Researcher: The target is the thiamine biosynthesis protein ThiS from Marinomonas piezotolerans.

Target sequence: MIRKLLQDHYSKPFSKEHAMQLSVNDELIQSEHNLLGDLIETVVPREQRVAVAVNQQIVPRSQWSKHVLKDNDRIDIFESIAGG

Starting minibinder: QEEEEEAEELEKEIDNQEEEVEAAAAAGSSSDTPYLIEIFSGVRRKMKRLLRRNKKGSKRMRRVIRKYRRLSRLLFNYLLKMAAQ

Backbone model:
């Protein structure tokens, strides 16, 4: 699920000079978003509850809209996927 | 043959990390968070590779997938708990 959204996002760079390179769940993407909250909204379905770490530091949901991403940030997204 | 060995090794890694996540959760300690994230990233990469090579319907694959999903839920719950502190 998250993989599919990342594939779609990666195929549509907006501007190379404004894009930053990020690692999301070990996949490199080019992102025009510099706020964590905006990135998460793009790559995570709205109904999916997730935990997010930036550079191995958990970022509480209350801080996502204020968290500024930097070039080459490593983002790990963890889902509560009920699969069994 | 090699795929079967990879699956067995991944099951062992998953079992080991489940124990580590449970121990960290019981201790209430956030100091293990960077380590647990890094180890899970490795498990995630191996799981992706295994899924590309194998049919998802085999008994072994279903068992590995079930264990992987359980580990993911355990880690998610641990991380949410640490974030709430």
């Amino acid at each position: 699920m998250i993989r599919k959204l990342l594939q779609d996002h990666y195929s549509k760079p907006f501007s190379k000079e404004h894009a930053m390179q990020l690692s999301v769940n070990d996949e490199l993407i080019q992102s025009e978003h510099n706020l964590l909250g905006d990135l998460i909204e793009t790559v995570v379905p709205r109904e999916q509850r997730v935990a997010v770490a930036v550079n191995q530091q958990i970022v509480p949901r209350s801080q996502w809209s204020k968290h500024v991403l930097k070039d080459n940030d490593r983002i790990d997204i963890f889902e509560s996927i009920a699969g069994g | 043959q090699e795929e079967e060995e990879e699956a067995e090794e991944l099951e062992k890694e998953i079992d080991n990390q489940e124990e580590e996540v449970e121990a960290a959760a019981a201790a209430g300690s956030s100091s293990d968070t960077p380590y647990l994230i890094e180890i899970f990233s490795g498990v995630r990469r191996k799981m992706k590779r295994l899924l590309r090579r194998n049919k998802k319907g085999s008994k072994r694959m279903r068992r590995v997938i079930r264990k992987y999903r359980r580990l993911s839920r355990l880690l998610f719950n641990y991380l949410l708990k640490m974030a709430a502190q």

Modeller: All structures and binding effects discussed here are predicted by computation, not measured.

Researcher: What happens with binder substitutions E38→L in helix 2 and R69→Y in helix 3?

Modeller: They are expected to reduce affinity greatly. E38 hydrogen-bonds to target Q56 and forms a salt bridge with target R74. Leucine can do neither, and lies against target R49 in a different binding orientation. Position 69 has no stable contact either way. The starting design remains the current lead.

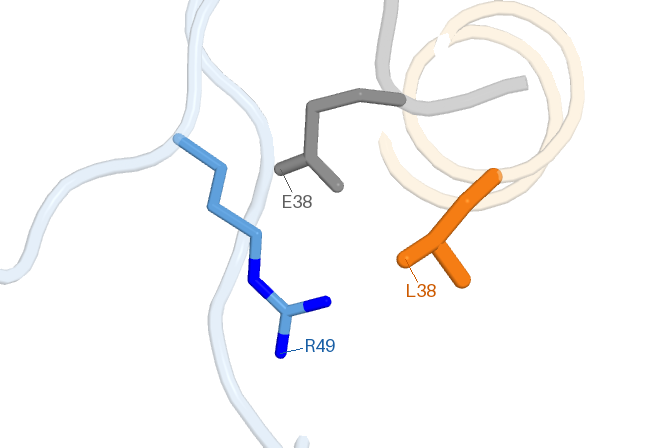
E38→L near target R49, with the old binder overlaid on the new orientation; old side chains are gray, new ones orange and target residues blue. Each close-up shows one of several predicted models, with close polar atoms joined by dashes; the description keeps to bonds found in a majority of the models.

Researcher: And K48→R in helix 2 with L75→M in helix 3?

Modeller: This mutant is expected to enhance affinity and becomes the current lead. R48 keeps lysine's hydrogen bond to the target N25 backbone and salt bridge with target E27, while adding packing against E27. Methionine, like leucine, rests on target F78. Binder S41 loses its bond to target D76. Either new side chain could account for the gain.

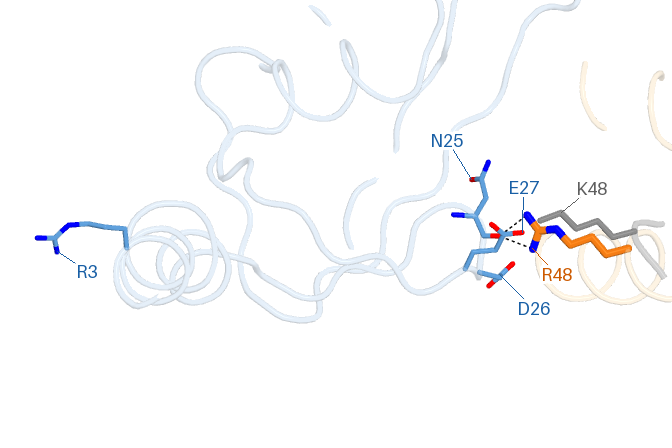
K48→R with target R3, N25, D26 and E27.

Researcher: How about F40→N in helix 2, with R69→K and F76→L in helix 3?

Modeller: Together they are expected to enhance affinity, so all three join the current lead. N40 still touches target F78, and L76 retains the phenylalanine's contacts with target R49, V50, A51, F78, E79 and S80. Binder K69, Y68 and S72 now meet target I81, and S41 regains target D76, although R48 loses target E27 and A83 loses target I58. Smaller side chains may let helix 3 settle better, but none can be credited alone.

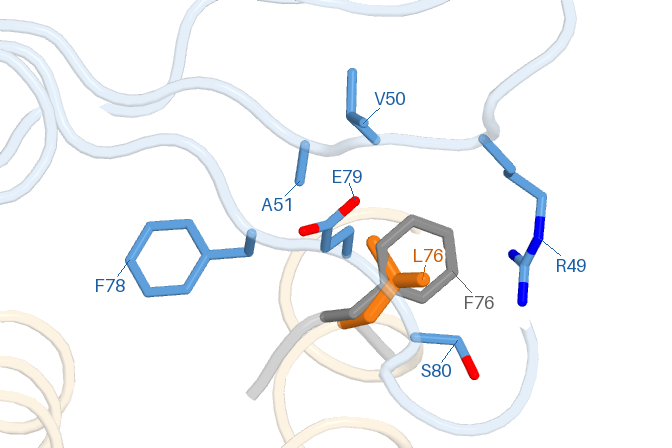
F76→L among target R49, V50, A51, F78, E79 and S80.

Researcher: What do P34→N in helix 2 and Y68→N in helix 3 do?

Modeller: A large reduction in affinity is expected. Proline lies against target Q56 and tyrosine against target I81, whereas neither asparagine holds a contact and the binder sits differently. Those packing contacts may help orient the helices.

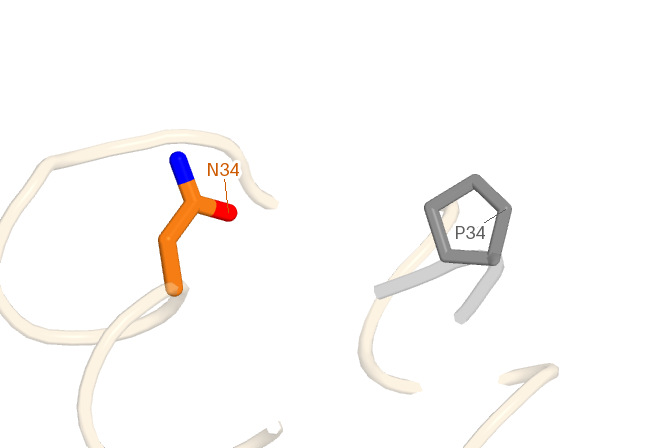
P34→N, with the old binder overlaid on the new orientation.

Researcher: Take E38→D and R48→Y, plus L80→Y in helix 3.

Modeller: That combination is expected to reduce affinity. The shorter D38 still pairs with target R74 but misses Q56. Y48 trades the target N25 backbone bond for contact with target R3. Y80 keeps target A51 and bonds to the V50 backbone but leaves R49. The new contacts apparently fail to repay the losses.

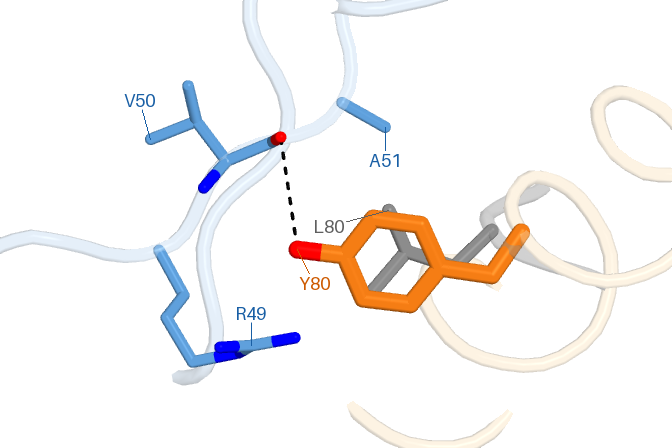
L80→Y beside target R49, V50 and A51.

Researcher: What about S41→A in helix 2 with L80→I?

Modeller: Predicted affinity is about the same, and the current lead stays. Alanine gives up serine's hydrogen bonds to target R74 and D76, and binder I37 also loses that aspartate. I80 keeps target R49 but not A51. The serine's bonds therefore seem dispensable.

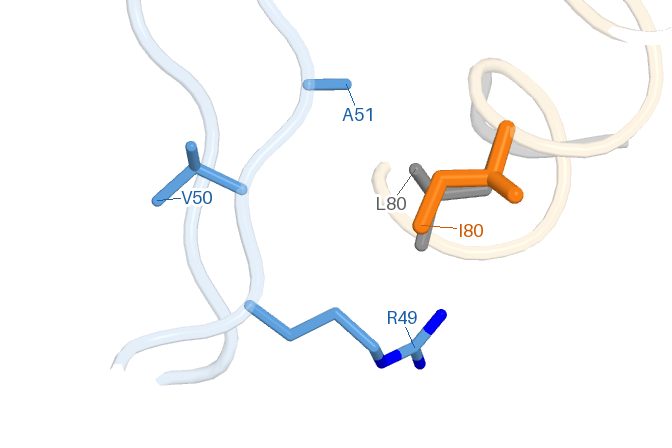
L80→I beside target R49, V50 and A51.

Researcher: And M75→Y with L79→E, both in helix 3?

Modeller: These are expected to reduce affinity sharply. In the current lead, M75 touches target F78, while L79 covers target A51, I58 and F78. The mutant has no reliably predicted placement. Burying a charge on that hydrophobic patch is a plausible cause, though the bulky tyrosine may contribute.

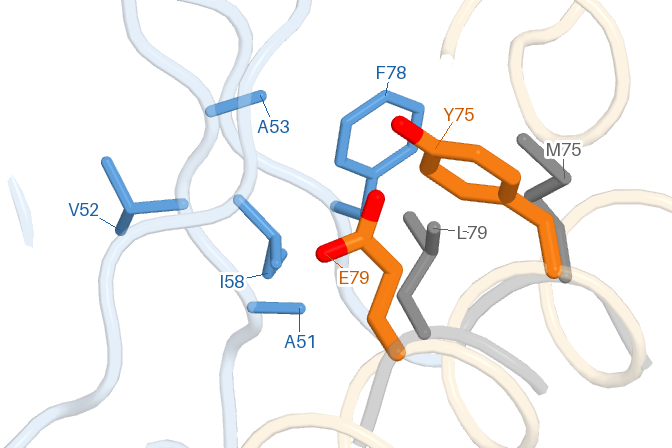
L79→E and M75→Y, overlaid on the earlier complex, with target A51, V52, A53, I58 and F78.

Researcher: How does E38→I fare with R45→Q, also in helix 2?

Modeller: Affinity is expected to hold roughly steady. I38 packs against target Q56 and Q45 against target D26, with both salt bridges gone. Binder S41 switches from target D76 to D26, and R44 loses its hydrogen bond to target N25. Removing R45 may offset these losses by easing repulsion from target R74. Neither substitution is kept.

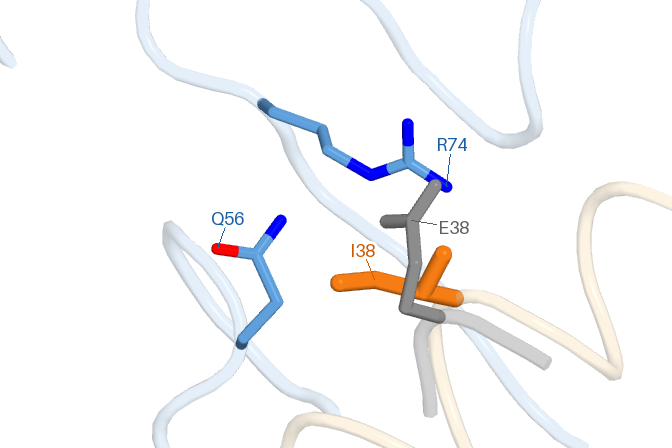
E38→I with target Q56 and R74.

Researcher: Suppose R45→K, L76→M and L79→R come together.

Modeller: Expected affinity falls steeply. The original residues meet target D26 and the surface around target A51 and F78, but the mutant cannot be placed with confidence. Both charges at binder position 79 now accompany large losses, suggesting it needs a hydrophobic side chain, although neither appears in isolation.

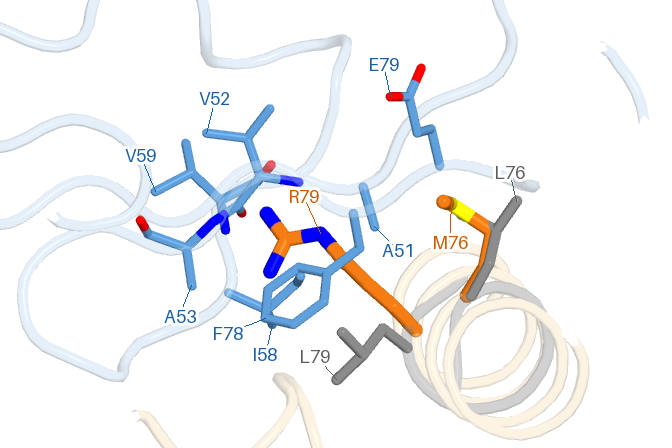
L76→M and L79→R, overlaid on the earlier complex, with target A51, V52, A53, I58, V59, F78 and E79.

Researcher: What if L76→M is paired with R44→E in helix 2?

Modeller: The pair is expected to reduce affinity. R44 hydrogen-bonds to target N25 and forms salt bridges with target D26 and D76. Glutamate has no lasting contact, probably because those acids repel it. M76 loses target R49 and A51, and binder S41, R48 and L79 also shed contacts, so the charge reversal may not be the whole cause.

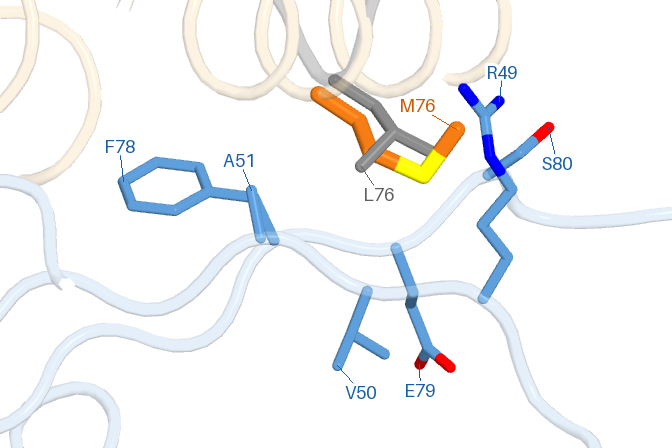
L76→M among target R49, V50, A51, F78, E79 and S80.

Researcher: And E38→P with R44→T?

Modeller: They are expected to reduce affinity severely, and no dependable binding arrangement emerges. Threonine lacks arginine's charge and reach toward target D26 and D76. Proline cannot make glutamate's bonds to target Q56 and R74, and may distort helix 2.

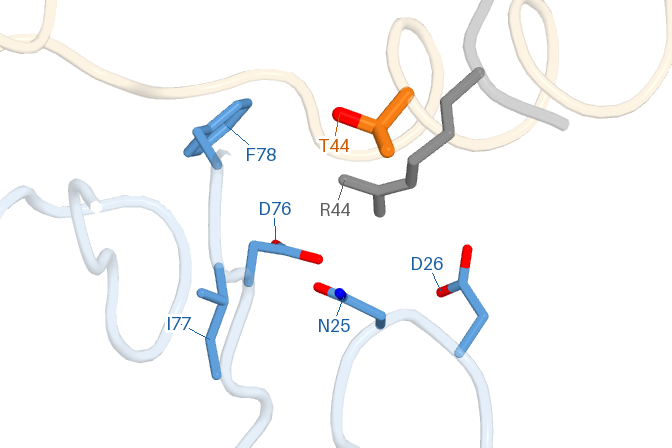
R44→T with target N25, D26, D76, I77 and F78.

Researcher: What comes of R45→Y and R48→A?

Modeller: Little change in affinity is expected, and the current lead stands. The salt bridge to target D26 and the bond to the target N25 backbone vanish without replacement. Binder S41 loses target D76, and binder R52 comes near the like-charged target R3. These two arginines appear to matter less than their contacts suggest.

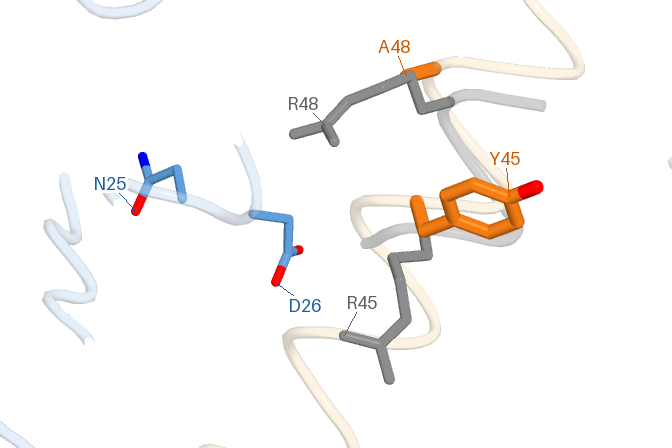
R45→Y and R48→A near target N25 and D26.

Researcher: How about E38→Q with A83→N in helix 3?

Modeller: This mutant is expected to reduce affinity. Q38 only grazes target Q56, and both it and binder S41 lose their bonds to target R74. N83 adds target I58 to alanine's contact with target P60. Since an uncharged isoleucine at 38 is tolerated in another mutant, the lost charge is an incomplete explanation; a polar amide on hydrophobic surface may also cost something.

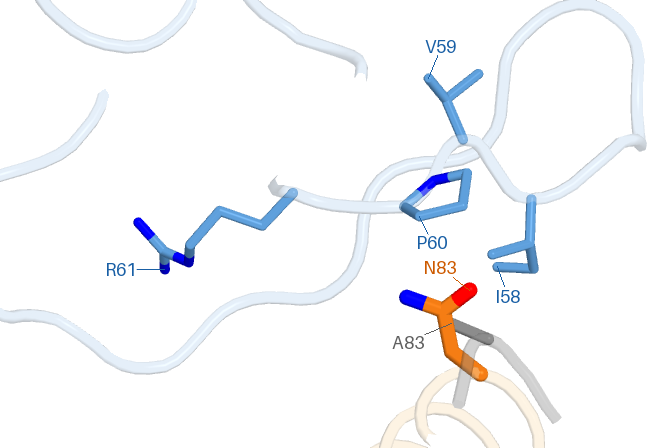
A83→N with target I58, V59, P60 and R61.

Researcher: And S41→A alongside R48→K?

Modeller: Expected affinity is essentially unchanged, so neither is adopted. A41 again forfeits the bonds to target R74 and D76, and binder I37 slips off that aspartate. K48 keeps the target N25 backbone bond and restores the salt bridge with target E27, without evident net benefit.

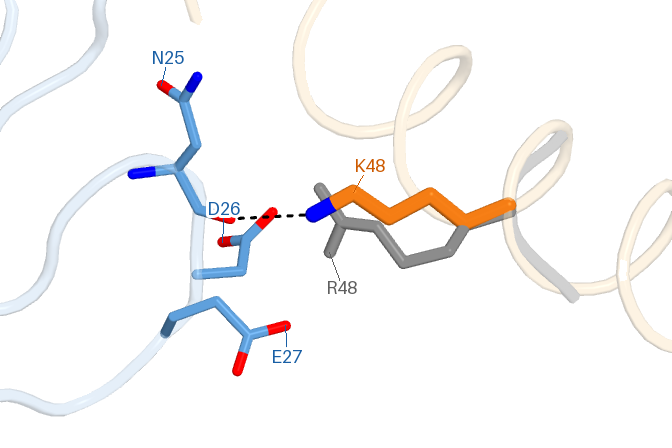
R48→K with target N25, D26 and E27.

Researcher: What about I37→S in helix 2, with E38→Q and L76→D?

Modeller: These are expected to reduce affinity greatly, leaving no trustworthy model of the complex. I37 normally lies against target Q56, D76 and F78, and L76 also meets target F78. Serine and aspartate would strip hydrophobic cover from that ring, and the new acid could repel target E79.

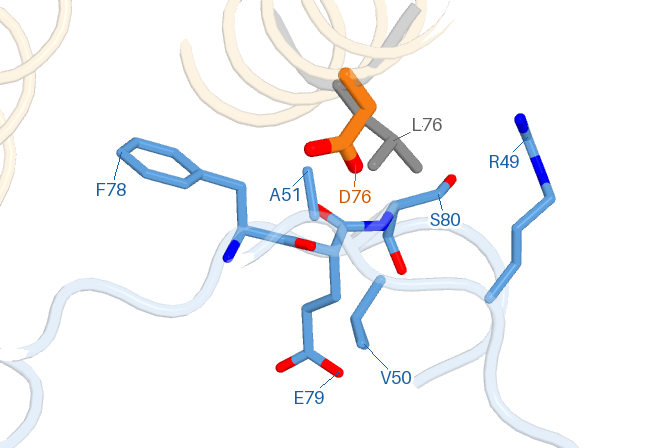
L76→D, overlaid on the earlier complex, with target R49, V50, A51, F78, E79 and S80.

Researcher: How do R44→Q and A83→V compare?

Modeller: Reduced affinity is expected. Q44 merely brushes target N25 and F78, losing the salt bridges to target D26 and D76. Binder V83 and I37 gain target I58, while R48 pairs with target D26 but approaches the positive target R3. These gains apparently cannot replace R44, though valine may carry its own cost.

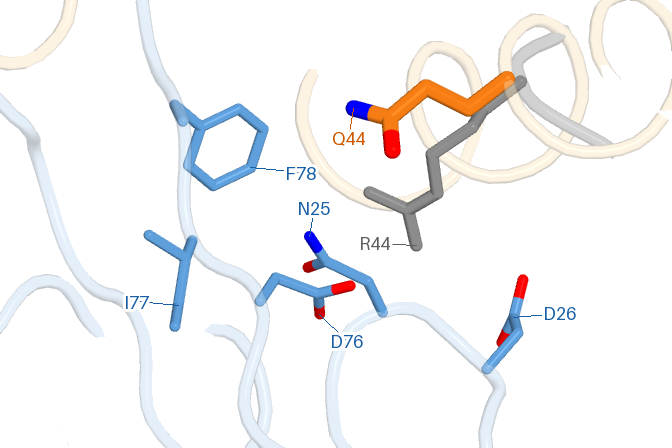
R44→Q with target N25, D26, D76, I77 and F78.

Researcher: And I37→V with K56→V, in a binder loop?

Modeller: They are expected to leave affinity much as it is, and are not carried forward. V37 preserves contact with target Q56, D76 and F78 and adds A53, so a smaller branched hydrophobe seems sufficient. Binder position 56 makes no persistent contact in either form.

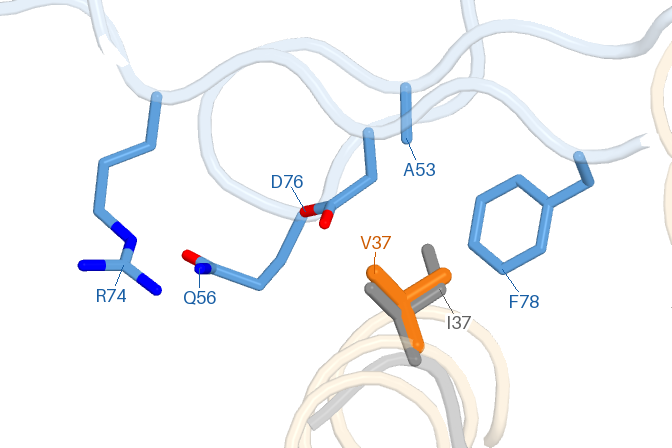
I37→V among target A53, Q56, R74, D76 and F78.

Researcher: What happens with P34→H, K69→Y and L80→Q?

Modeller: The set is expected to reduce affinity. H34 still touches target Q56, but Y69 leaves target I81 and only skims A82. Q80 hydrogen-bonds to target R49 and the V50 backbone while losing A51. Binder Y68 also loses target I81, and L79 loses target A51. Added hydrogen bonds seem a poor exchange for that hydrophobic packing.

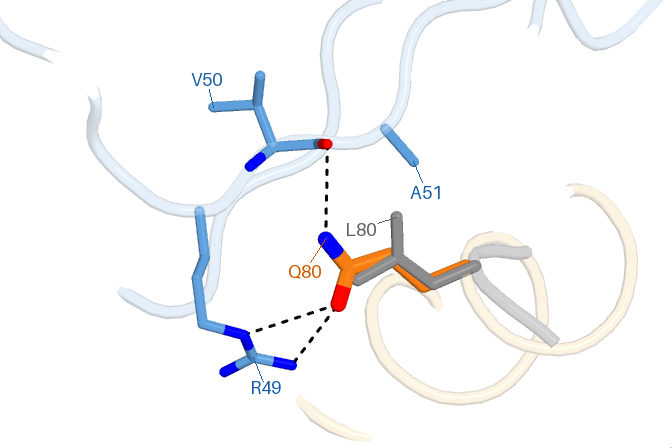
L80→Q beside target R49, V50 and A51.

Researcher: And N40→D with R44→K?

Modeller: Affinity is expected to drop sharply. D40 loses target F78, and K44 holds none of arginine's contacts with target N25, D26 and D76. Binder I37 loses its packing too, while L36, E38 and S72 make new contacts with target I58, F78 and the I81 backbone, respectively. An acid may be unwelcome beside the aromatic ring, or lysine may lack arginine's bridging geometry.

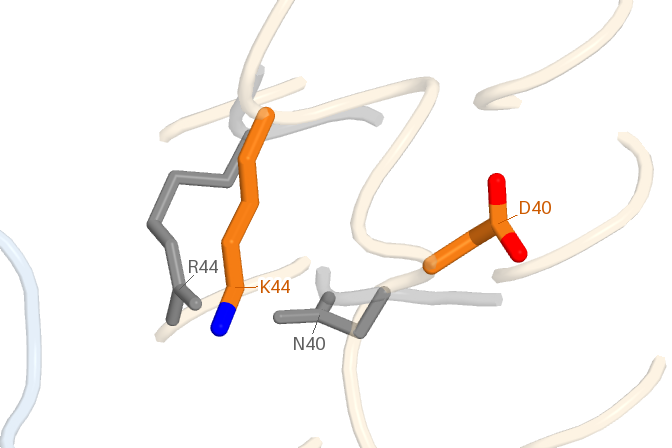
R44→K and N40→D, with the old binder overlaid on the new orientation.

Researcher: Which design is best overall?

Modeller: The one carrying F40→N, K48→R, R69→K, L75→M and F76→L. Together these are expected to enhance affinity greatly over the start, and the interface is predicted with confidence.

Final sequence: QEEEEEAEELEKEIDNQEEEVEAAAAAGSSSDTPYLIEINSGVRRKMRRLLRRNKKGSKRMRRVIRKYKRLSRLMLNYLLKMAAQ

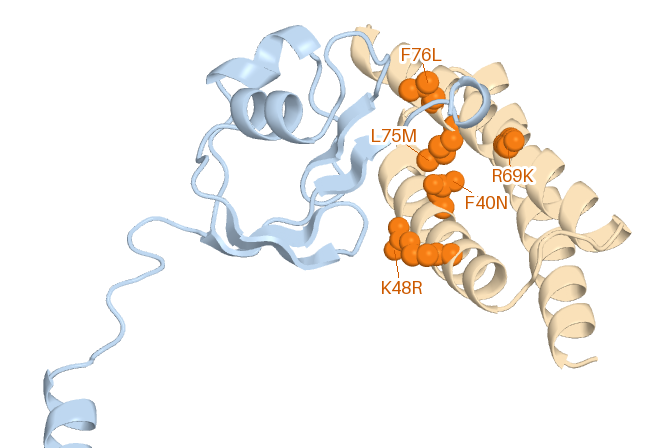
The final complex, with the target pale blue, the binder pale orange and side chains that differ from the start as orange spheres.

Researcher: What does this target want from a binder?

Modeller: The predictions favor hydrophobic side chains over target F78, A51 and I58: isoleucine or valine at binder position 37, methionine at 75, leucine at 76 and 79, and leucine or isoleucine at 80. They also favor R44 reaching target D26 and D76, neutral N40 beside target F78, Y68 and K69 against target I81, and keeping P34 and a small A83. Binder positions 41, 45 and 48 are more forgiving, and 38 accepts glutamate or, alongside Q45, isoleucine.

They disfavor charges at binder positions 76 and 79, an acid at 40, proline at 38, replacing R44, and trading hydrophobic packing for hydrogen bonds. Because every mutant combines substitutions, each single-position preference remains an inference.